# Designing a minibinder against a Gordonia Mrr domain protein

The target was a restriction endonuclease type IV Mrr domain-containing protein from Gordonia, possibly a single domain of it.

Target sequence: MRKFRRVAEVDVVNGRGGDGGVDVSVTYPDGRLVIYQLKYYPEGMSGGFVGRRDKVKKSFVRAVKEQEPHEWVLVAPCSNFTTPEKGYIRRLPEAFTPAGKRRPTVGWMGRAELNQMLIDYPEVDRWLTLNHYRRTRQIFEQEQTAAQRLEC

Starting binder sequence: SISRIIRRIRRRIVRIFRRLFRAIARSSSSSSSSSAESLERLAEFFLAFALARSQRFEESFSDSSDFDEDAVEFVLEEIEELGEILLRRIR

Folding the sequences together gives this model.
Amino acid sequence: MRKFRRVAEVDVVNGRGGDGGVDVSVTYPDGRLVIYQLKYYPEGMSGGFVGRRDKVKKSFVRAVKEQEPHEWVLVAPCSNFTTPEKGYIRRLPEAFTPAGKRRPTVGWMGRAELNQMLIDYPEVDRWLTLNHYRRTRQIFEQEQTAAQRLEC
Amino acid sequence: SISRIIRRIRRRIVRIFRRLFRAIARSSSSSSSSSAESLERLAEFFLAFALARSQRFEESFSDSSDFDEDAVEFVLEEIEELGEILLRRIR
């Protein structure tokens, strides 16, 4: 009568309004709901990209309003989050949870978290290196072939 | 269309993510909760990688206005290969 980590239900929800976000929800058999909010923000959320904070806030508020997750995780694999940006993410539940809704815990998965994953799983790191070589060579070969066919 | 291609890639991502989570659930019946947390992070890594590829692919279409079927297949193959590596690690 304890650890019932059986089959989790997984659902994908496209972001409404075309903000480029996708969320993935995982419902565990005990009813715990986790949302992974996907954003592609390699430049981060500061300076000229500070408007991205509003998009993150809107995604958080929508998730809490519609699904009321126990945990909300910002997944932004190429983001090297700064201390102010981490602070913004950490404060989302306190600052923006709609009235009458449960406050979720929050977290993030950025570049540092991915790097730790590659350290922990060297077979993934090796594949990523080899795949980057294949991708670069494949793109170059395709582009060169197309360019050569168009040249007389 | 571009939106159909992106939807196709995202469906593949979700399918593989579901496989990873099912495999974690099966293997976690015999492991500690810290092991399960590590494996769940592996599935999150898959989502992060696949999202980055999908977004880069989508940006390439915006510039050229034409899609390349070979490029679509390459992205789908990358996602499948990473999924298989992660599944082997979990199982």
């Amino acid at each position: 009568m304890r650890k019932f980590r059986r089959v989790a239900e997984v659902d994908v929800v496209n972001g409404r309004g075309g903000d480029g976000g996708v969320d993935v929800s995982v419902t565990y058999p005990d009813g715990r709901l986790v949302i992974y909010q996907l954003k592609y923000y390699p430049e981060g959320m500061s300076g000229g990209f500070v408007g991205r904070r509003d998009k993150v806030k809107k995604s958080f508020v929508r998730a809490v309003k519609e699904q009321e997750p126990h945990e909300w995780v910002l997944v932004a694999p190429c983001s090297n989050f700064t201390t102010p940006e981490k602070g913004y993410i950490r404060r989302l539940p306190e600052a923006f949870t709609p009235a009458g809704k449960r406050r979720p815990t929050v977290g993030w998965m950025g570049r540092a978290e991915l790097n730790q994953m590659l350290i922990d799983y060297p077979e993934v790191d090796r594949w990523l290196t080899l795949n980057h070589y294949r991708r670069t060579r494949q793109i170059f070969e395709q582009e060169q072939t197309a360019a050569q066919r168009l040249e007389c | 269309s571009i939106s159909r291609i992106i939807r196709r890639i995202r469906r593949r991502i979700v399918r593989i993510f579901r496989r990873l989570f099912r495999a974690i659930a099966r293997s976690s019946s015999s492991s500690s909760s810290s092991s399960a947390e590590s494996l769940e992070r592996l599935a999150e890594f898959f989502l992060a990688f696949a999202l980055a590829r999908s977004q880069r692919f989508e940006e390439s279409f915006s510039d050229s206005s034409d899609f390349d079927e070979d490029a679509v297949e390459f992205v789908l193959e990358e996602i499948e290969e990473l999924g298989e590596i992660l599944l082997r690690r979990i199982r």

All structures and effects on binding described here were predicted by computer, and none was measured at the bench.

## Trial 1: Phe21Ala and Phe74Glu

The binder mutations Phe21Ala and Phe74Glu scored far above the starting design, and this variant became the template. In helix 1, Phe21 had lain against target Val26 and Tyr28. Alanine kept only Val26, while binder Ala25 reached target Pro29, so removing the ring may have let the helix settle. In helix 3, Glu74 still touched target Arg135, now with a complementary charge. Either change could have driven the gain, which came despite lost hydrogen bonds to target Tyr28 and Tyr36.

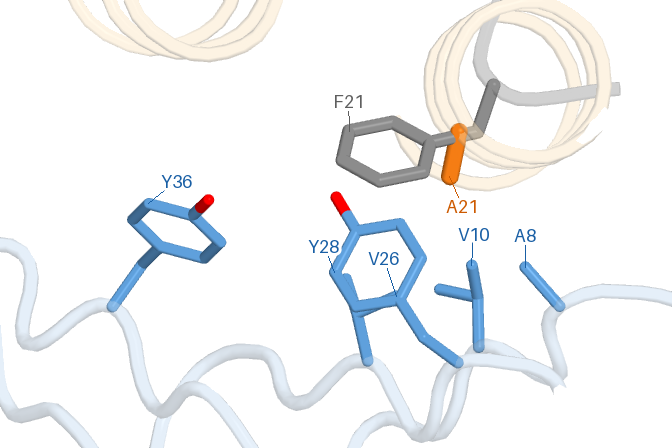
Phe21Ala near target Val10, Val26 and Tyr28, with the old side chain gray, the new one orange and target residues blue. The close-ups each come from a single predicted structure, whose polar contacts are dashed; the text follows the consensus of the predictions, so the two can differ.

## Trial 2: Ala36Leu and Phe49Trp

Ala36Leu with Phe49Trp scored above the template and replaced it. Both lay in helix 2. Trp49 kept the phenylalanine's contacts with target Trp127, Leu128 and Leu150, reached Glu151, and hydrogen-bonded to the backbone of Arg149. An indole suits such a site, offering a broad nonpolar face and a hydrogen-bond donor. Leu36 only grazed target Arg32, making tryptophan the likelier contributor, though it was not tested alone.

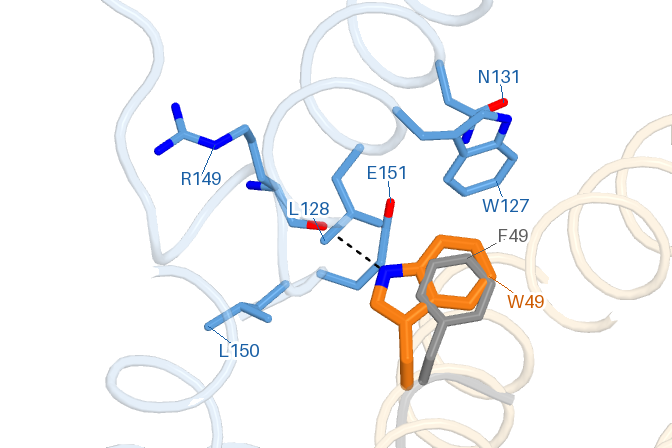
Phe49Trp among target Trp127, Leu128, Arg149, Leu150 and Glu151.

## Trial 3: Val14Ala and Ala21Leu

Combining Val14Ala and Ala21Leu scored below the template. These helix 1 positions kept their respective target partners, Val12 and Val26. However, binder Arg18 lost its hydrogen bond to the backbone of target Val10, and binder Ala25 left target Tyr28 and Pro29. The leucine may have propped the helix away from the surface, while alanine offered Val12 less to pack against.

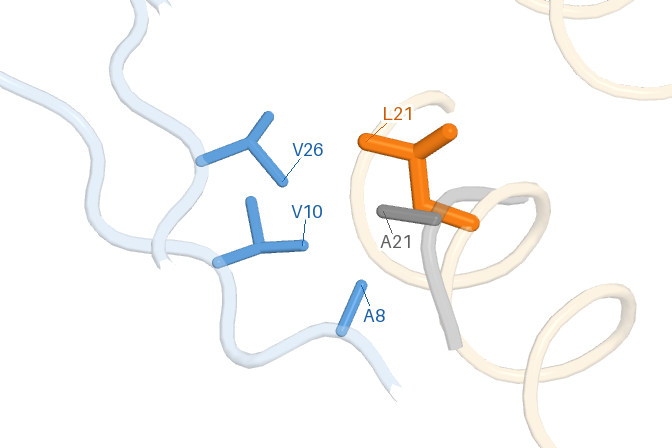
Ala21Leu beside target Ala8, Val10 and Val26.

## Trial 4: Arg22Asn and Gln55Met

The variant with Arg22Asn and Gln55Met also scored below the template. Arg22 in helix 1 had rested on target Val7 and Ala8 and hydrogen-bonded to the Ala8 backbone. The shorter asparagine merely brushed target Arg6 and Val7. Met55 in helix 2 met target Tyr40 just as glutamine had, so the loss of arginine's reach seemed the likelier cause.

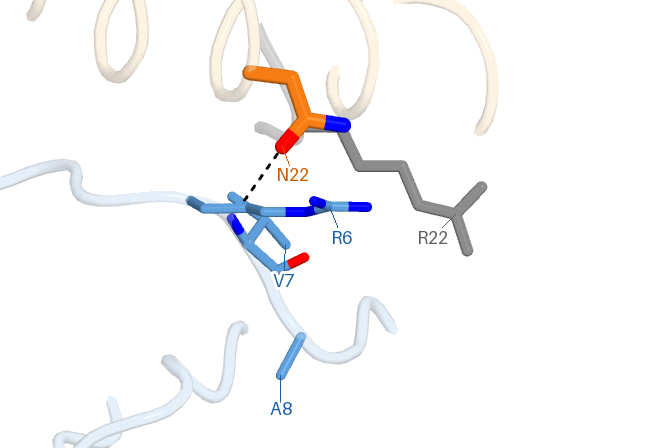
Arg22Asn next to target Arg6, Val7 and Ala8.

## Trial 5: Val14Glu and Leu42Tyr

With Val14Glu and Leu42Tyr, the design scored far below the template, and no reliable complex was predicted. Val14 had packed against target Val12, and Leu42 in helix 2 against target Met117 and Tyr121. A charge at the first site or a bulky polar ring at the second could plausibly have spoiled these hydrophobic contacts.

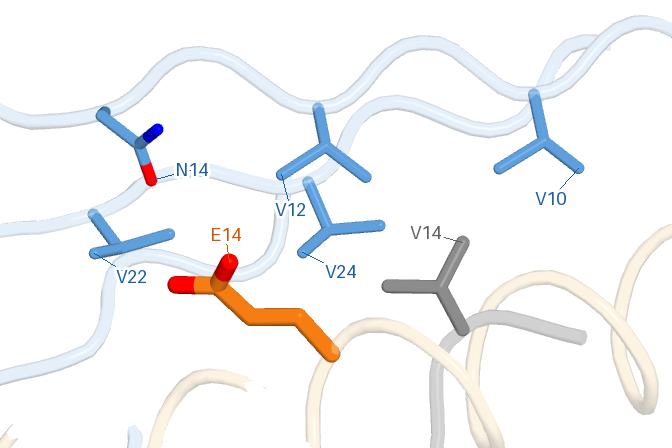
Val14Glu with target Val10, Val12, Val22 and Val24.

## Trial 6: Glu40Asp and Arg53Lys

Glu40Asp and Arg53Lys, both conservative changes in helix 2, scored far below the template. Asp40 retained the salt bridge to target Arg32, moved clear of the like-charged Glu71 and hydrogen-bonded to Tyr28. Lys53 gave up arginine's close approach to target Arg135 and formed a salt bridge with Glu151. Although binder Arg10 lost a hydrogen bond to the backbone of target Gly20, the local changes looked favorable, and the contacts did not explain so large a drop.

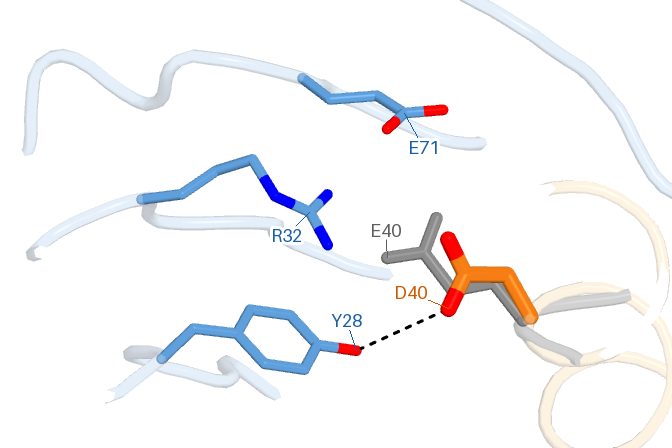
Glu40Asp near target Tyr28, Arg32 and Glu71.

## Trial 7: Glu40Arg and Leu47Glu

Pairing Glu40Arg with Leu47Glu scored far below the template and left the binder's placement uncertain. Arginine at binder position 40 would face target Arg32, turning a salt bridge into repulsion, though it might suit nearby Glu71. Leu47 in helix 2 had covered target Val24 and Tyr36, where a carboxylate would probably be costly to bury.

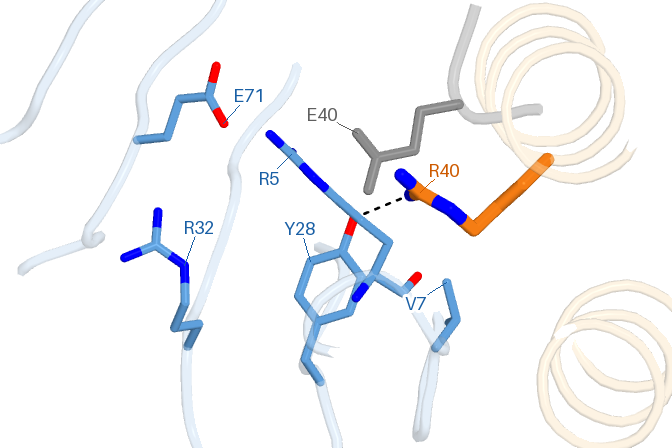
Glu40Arg amid target Tyr28, Arg32 and Glu71.

## Trial 8: Trp49Glu and Glu78Gln

Trp49Glu together with Glu78Gln scored far below the template. Glu49 lost the packing against target Trp127, Leu128 and Leu150 and the bond to the Arg149 backbone, and it sat close to the like-charged Glu151. In helix 3, Gln78 touched target Trp127 and Asn131 but lacked glutamate's hydrogen bond to Asn131 and salt bridge to Arg135. Either loss could have weakened predicted binding.

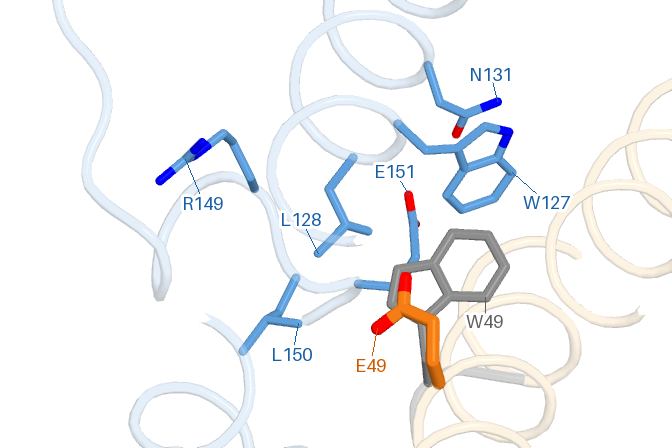
Trp49Glu among target Trp127, Leu128, Leu150 and Glu151.

## Trial 9: Phe17Asp and Glu78Gln

A design carrying Phe17Asp and Glu78Gln scored far below the template, with no dependable binding mode. Phe17 in helix 1 had spread across target Val10, Val24, Val26 and Tyr36, a hydrophobic strand surface poorly suited to a small, charged aspartate. Gln78 again removed the charge facing target Arg135. Since a complex had still been modelled with Gln78 in trial 8, Asp17 was the stronger suspect.

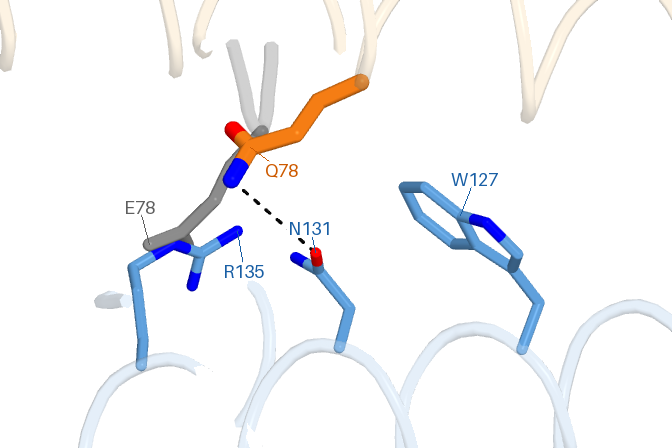
Glu78Gln beside target Trp127, Asn131 and Arg135.

## Trial 10: Leu42Glu and Glu44Leu

Leu42Glu and Glu44Leu scored far below the template, and the binder could not be placed with confidence. The swap preserved the composition of helix 2 but moved a charge to the position facing target Met117 and Tyr121, probably an unwelcome setting for it. Glu44 had lain against target Tyr36 and Met109; whether leucine alone would serve there remained unknown.

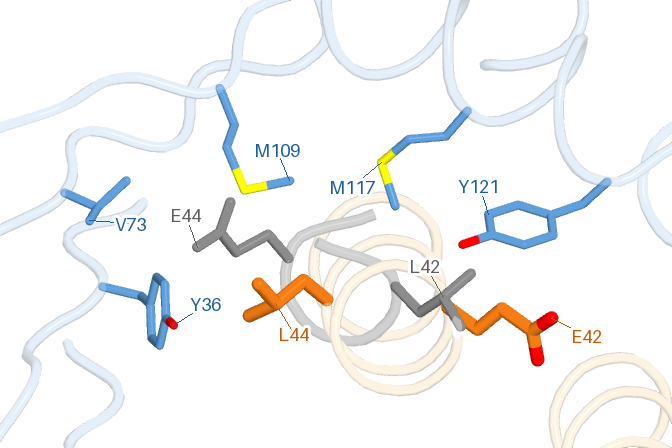
Leu42Glu and Glu44Leu with target Tyr36, Met109, Met117 and Tyr121.

## Trial 11: Ala21Val and Glu81Lys

Introducing Ala21Val and Glu81Lys gave a design that scored far below the template. Val21 touched target Val10 as well as Val26, but binder Ala25 lost target Tyr28, again suggesting crowding. In helix 3, Glu81 had hydrogen-bonded to target Trp127 and formed a salt bridge with Arg134. Lysine still lay against Trp127 but made neither bond, so charge reversal probably contributed.

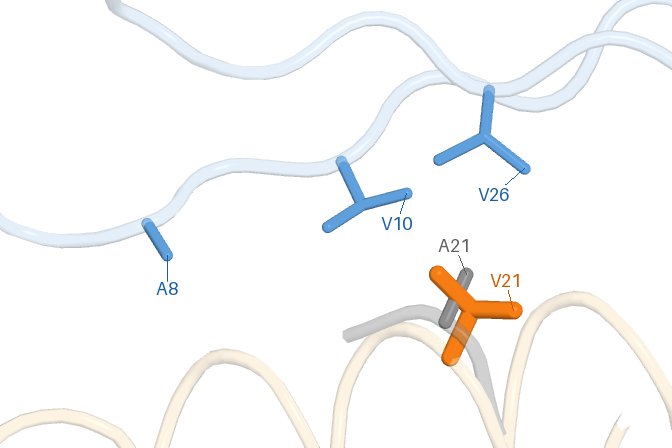
Ala21Val near target Ala8, Val10 and Val26.

## Trial 12: Ala52Gly and Ile85Phe

Ala52Gly plus Ile85Phe scored far below the template. Ala52 in helix 2 had fitted against target Pro77, which glycine, a poor helix former, hardly reached. In helix 3, Phe85 added target Val124 to isoleucine's contact with Trp127. The binder shifted, however, with its Phe17 leaving target Tyr36 and its Ala21 leaving target Val26. The missing methyl or the larger ring may have upset the fit.

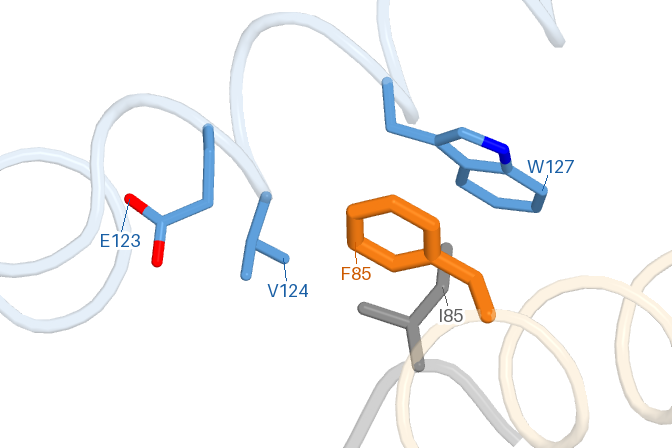
Ile85Phe beside target Glu123, Val124 and Trp127.

## Trial 13: Arg10Glu and Ala21Leu

Arg10Glu combined with Ala21Leu scored below the template. Arg10 in helix 1 had hydrogen-bonded to the backbone of target Gly15 and Gly20 and rested on Gly20 and Val22. Glutamate traded all this for a salt bridge with target Arg16. Leu21 still touched target Val26 and, as in trial 3, binder Ala25 lost target Tyr28 and Pro29. That repeat suggested the leucine bore some of the cost.

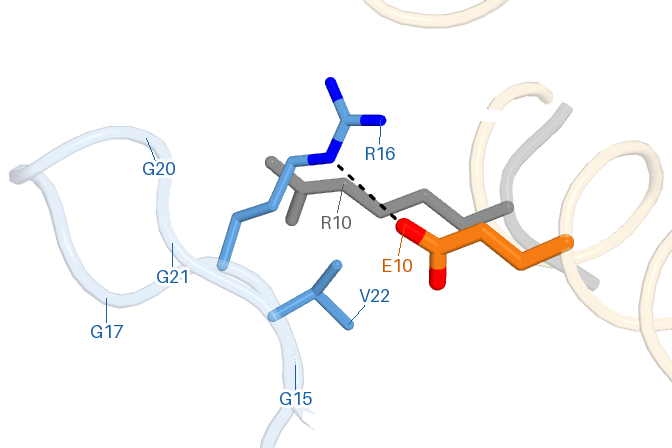
Arg10Glu at target Gly15, Arg16, Gly20 and Val22.

## Trial 14: Ala52Asp and Ile85Trp

The Ala52Asp and Ile85Trp variant scored far below the template. Asp52 stayed against target Pro77 and gained a salt bridge to Arg111, while Trp85 extended beyond target Trp127 to Glu123 and Val124. These richer contacts did not account for the result. Burying a carboxylate against proline, or accommodating the large ring, may have cost more than they returned.

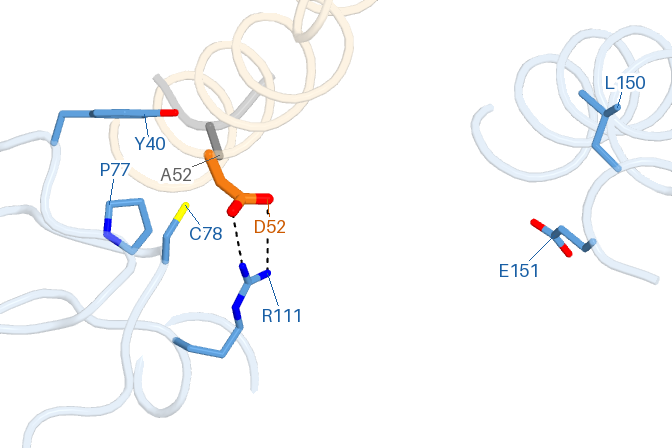
Ala52Asp near target Tyr40, Pro77 and Arg111.

## Trial 15: Ala52Ser and Arg53Ile

Together, Ala52Ser and Arg53Ile scored far below the template and yielded no trustworthy complex. Serine would bring a hydroxyl to target Pro77. Isoleucine would remove the repulsion from target Arg135, but also the long, positive side chain lying against Glu151. Both residues favor helices less than those they replaced, which may have mattered too.

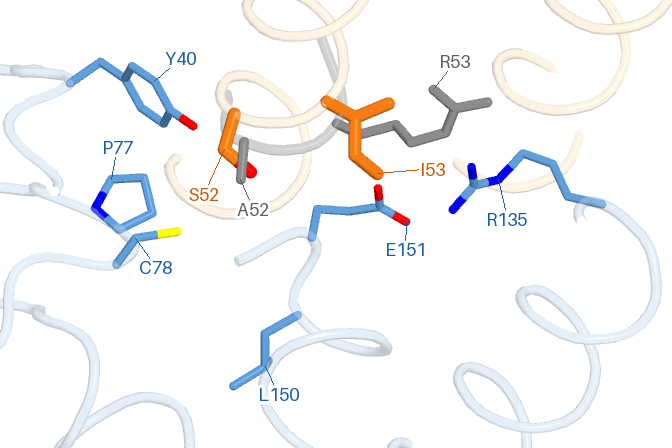
Ala52Ser and Arg53Ile laid onto the earlier design's pose, with target Pro77, Arg135 and Glu151.

## Trial 16: Ala25Glu and Leu36Ala

Ala25Glu with Leu36Ala scored far below the template. Ala25 in helix 1 had nestled against target Tyr28 and Pro29, whereas glutamate lay against target Arg6. The binder moved, and its Phe17 lost target Val24 and Tyr36. Ala36 made no stable contact, but it had been tolerated in trial 1, so the larger, charged residue at 25 was the likelier cause.

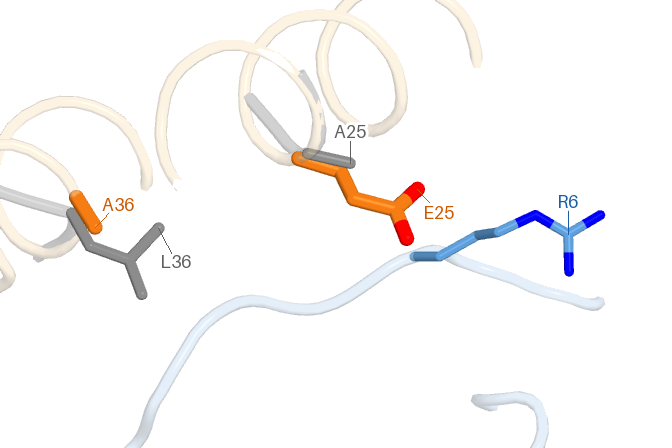
Ala25Glu and Leu36Ala with target Arg6, the old binder laid onto the new pose.

## Trial 17: Leu42Gln and Glu78Asn

Leu42Gln and Glu78Asn scored far below the template, without a credible docked structure. Glutamine put a polar amide where leucine had met target Met117 and Tyr121. Asparagine, shorter than glutamate and neutral, could not form the salt bridge to target Arg135 and might not reach Asn131. Their separate effects could not be resolved.

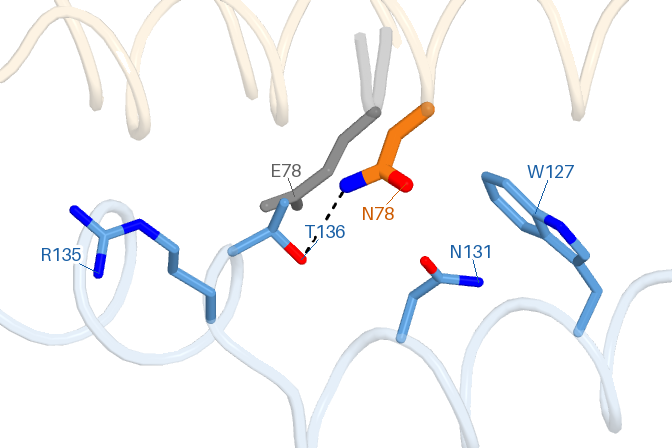
Glu78Asn near target Trp127, Asn131 and Arg135.

## What the target wants from a binder

The best design came from trial 2 and carried Phe21Ala, Ala36Leu, Phe49Trp and Phe74Glu. It scored far above the start, with a confidently predicted interface.

Final binder sequence: SISRIIRRIRRRIVRIFRRLARAIARSSSSSSSSSLESLERLAEFFLAWALARSQRFEESFSDSSDFDEDAVEEVLEEIEELGEILLRRIR

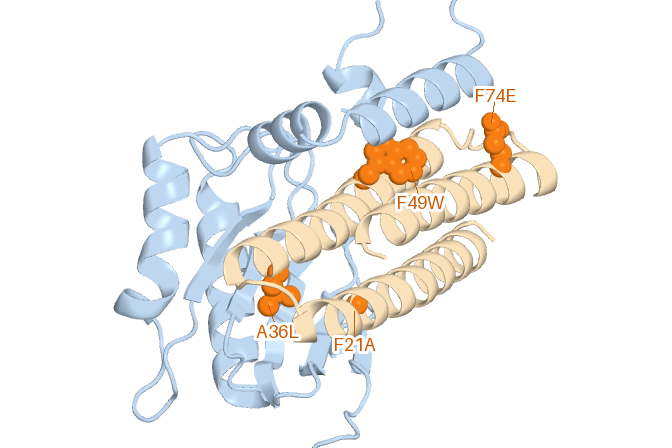
The final complex, target pale blue and binder pale orange, with side chains that differ from the start as orange spheres.

Because mutations came in pairs, preferences at single positions remained inferences. On the target's strands, the predictions favored hydrophobic side chains at binder positions 14, 17 and 47, with alanine at 21 and 25 where helix 1 came close. They also favored binder Arg10 and Arg22, long enough to hydrogen-bond to the backbone of target loops.

Toward the target's helices, the preferred binder had Leu42 against Met117 and Tyr121, and Trp49 against Trp127, Leu128 and Leu150. Its Phe45, never varied, packed broadly between them, and its Ala52 fitted target Pro77. Glutamates were favored at binder positions 74 and 78, facing target Arg135, at 81, facing Arg134, and at 40, facing Arg32.

The predictions disfavored charged or polar groups on the hydrophobic patches, extra bulk at binder positions 21, 25 and 85, and every replacement tried for Leu42, Ala52, Arg53 and Glu78. A new salt bridge was no guarantee of better predicted binding, since the variants that gained one in trials 6, 13 and 14 all scored below the template.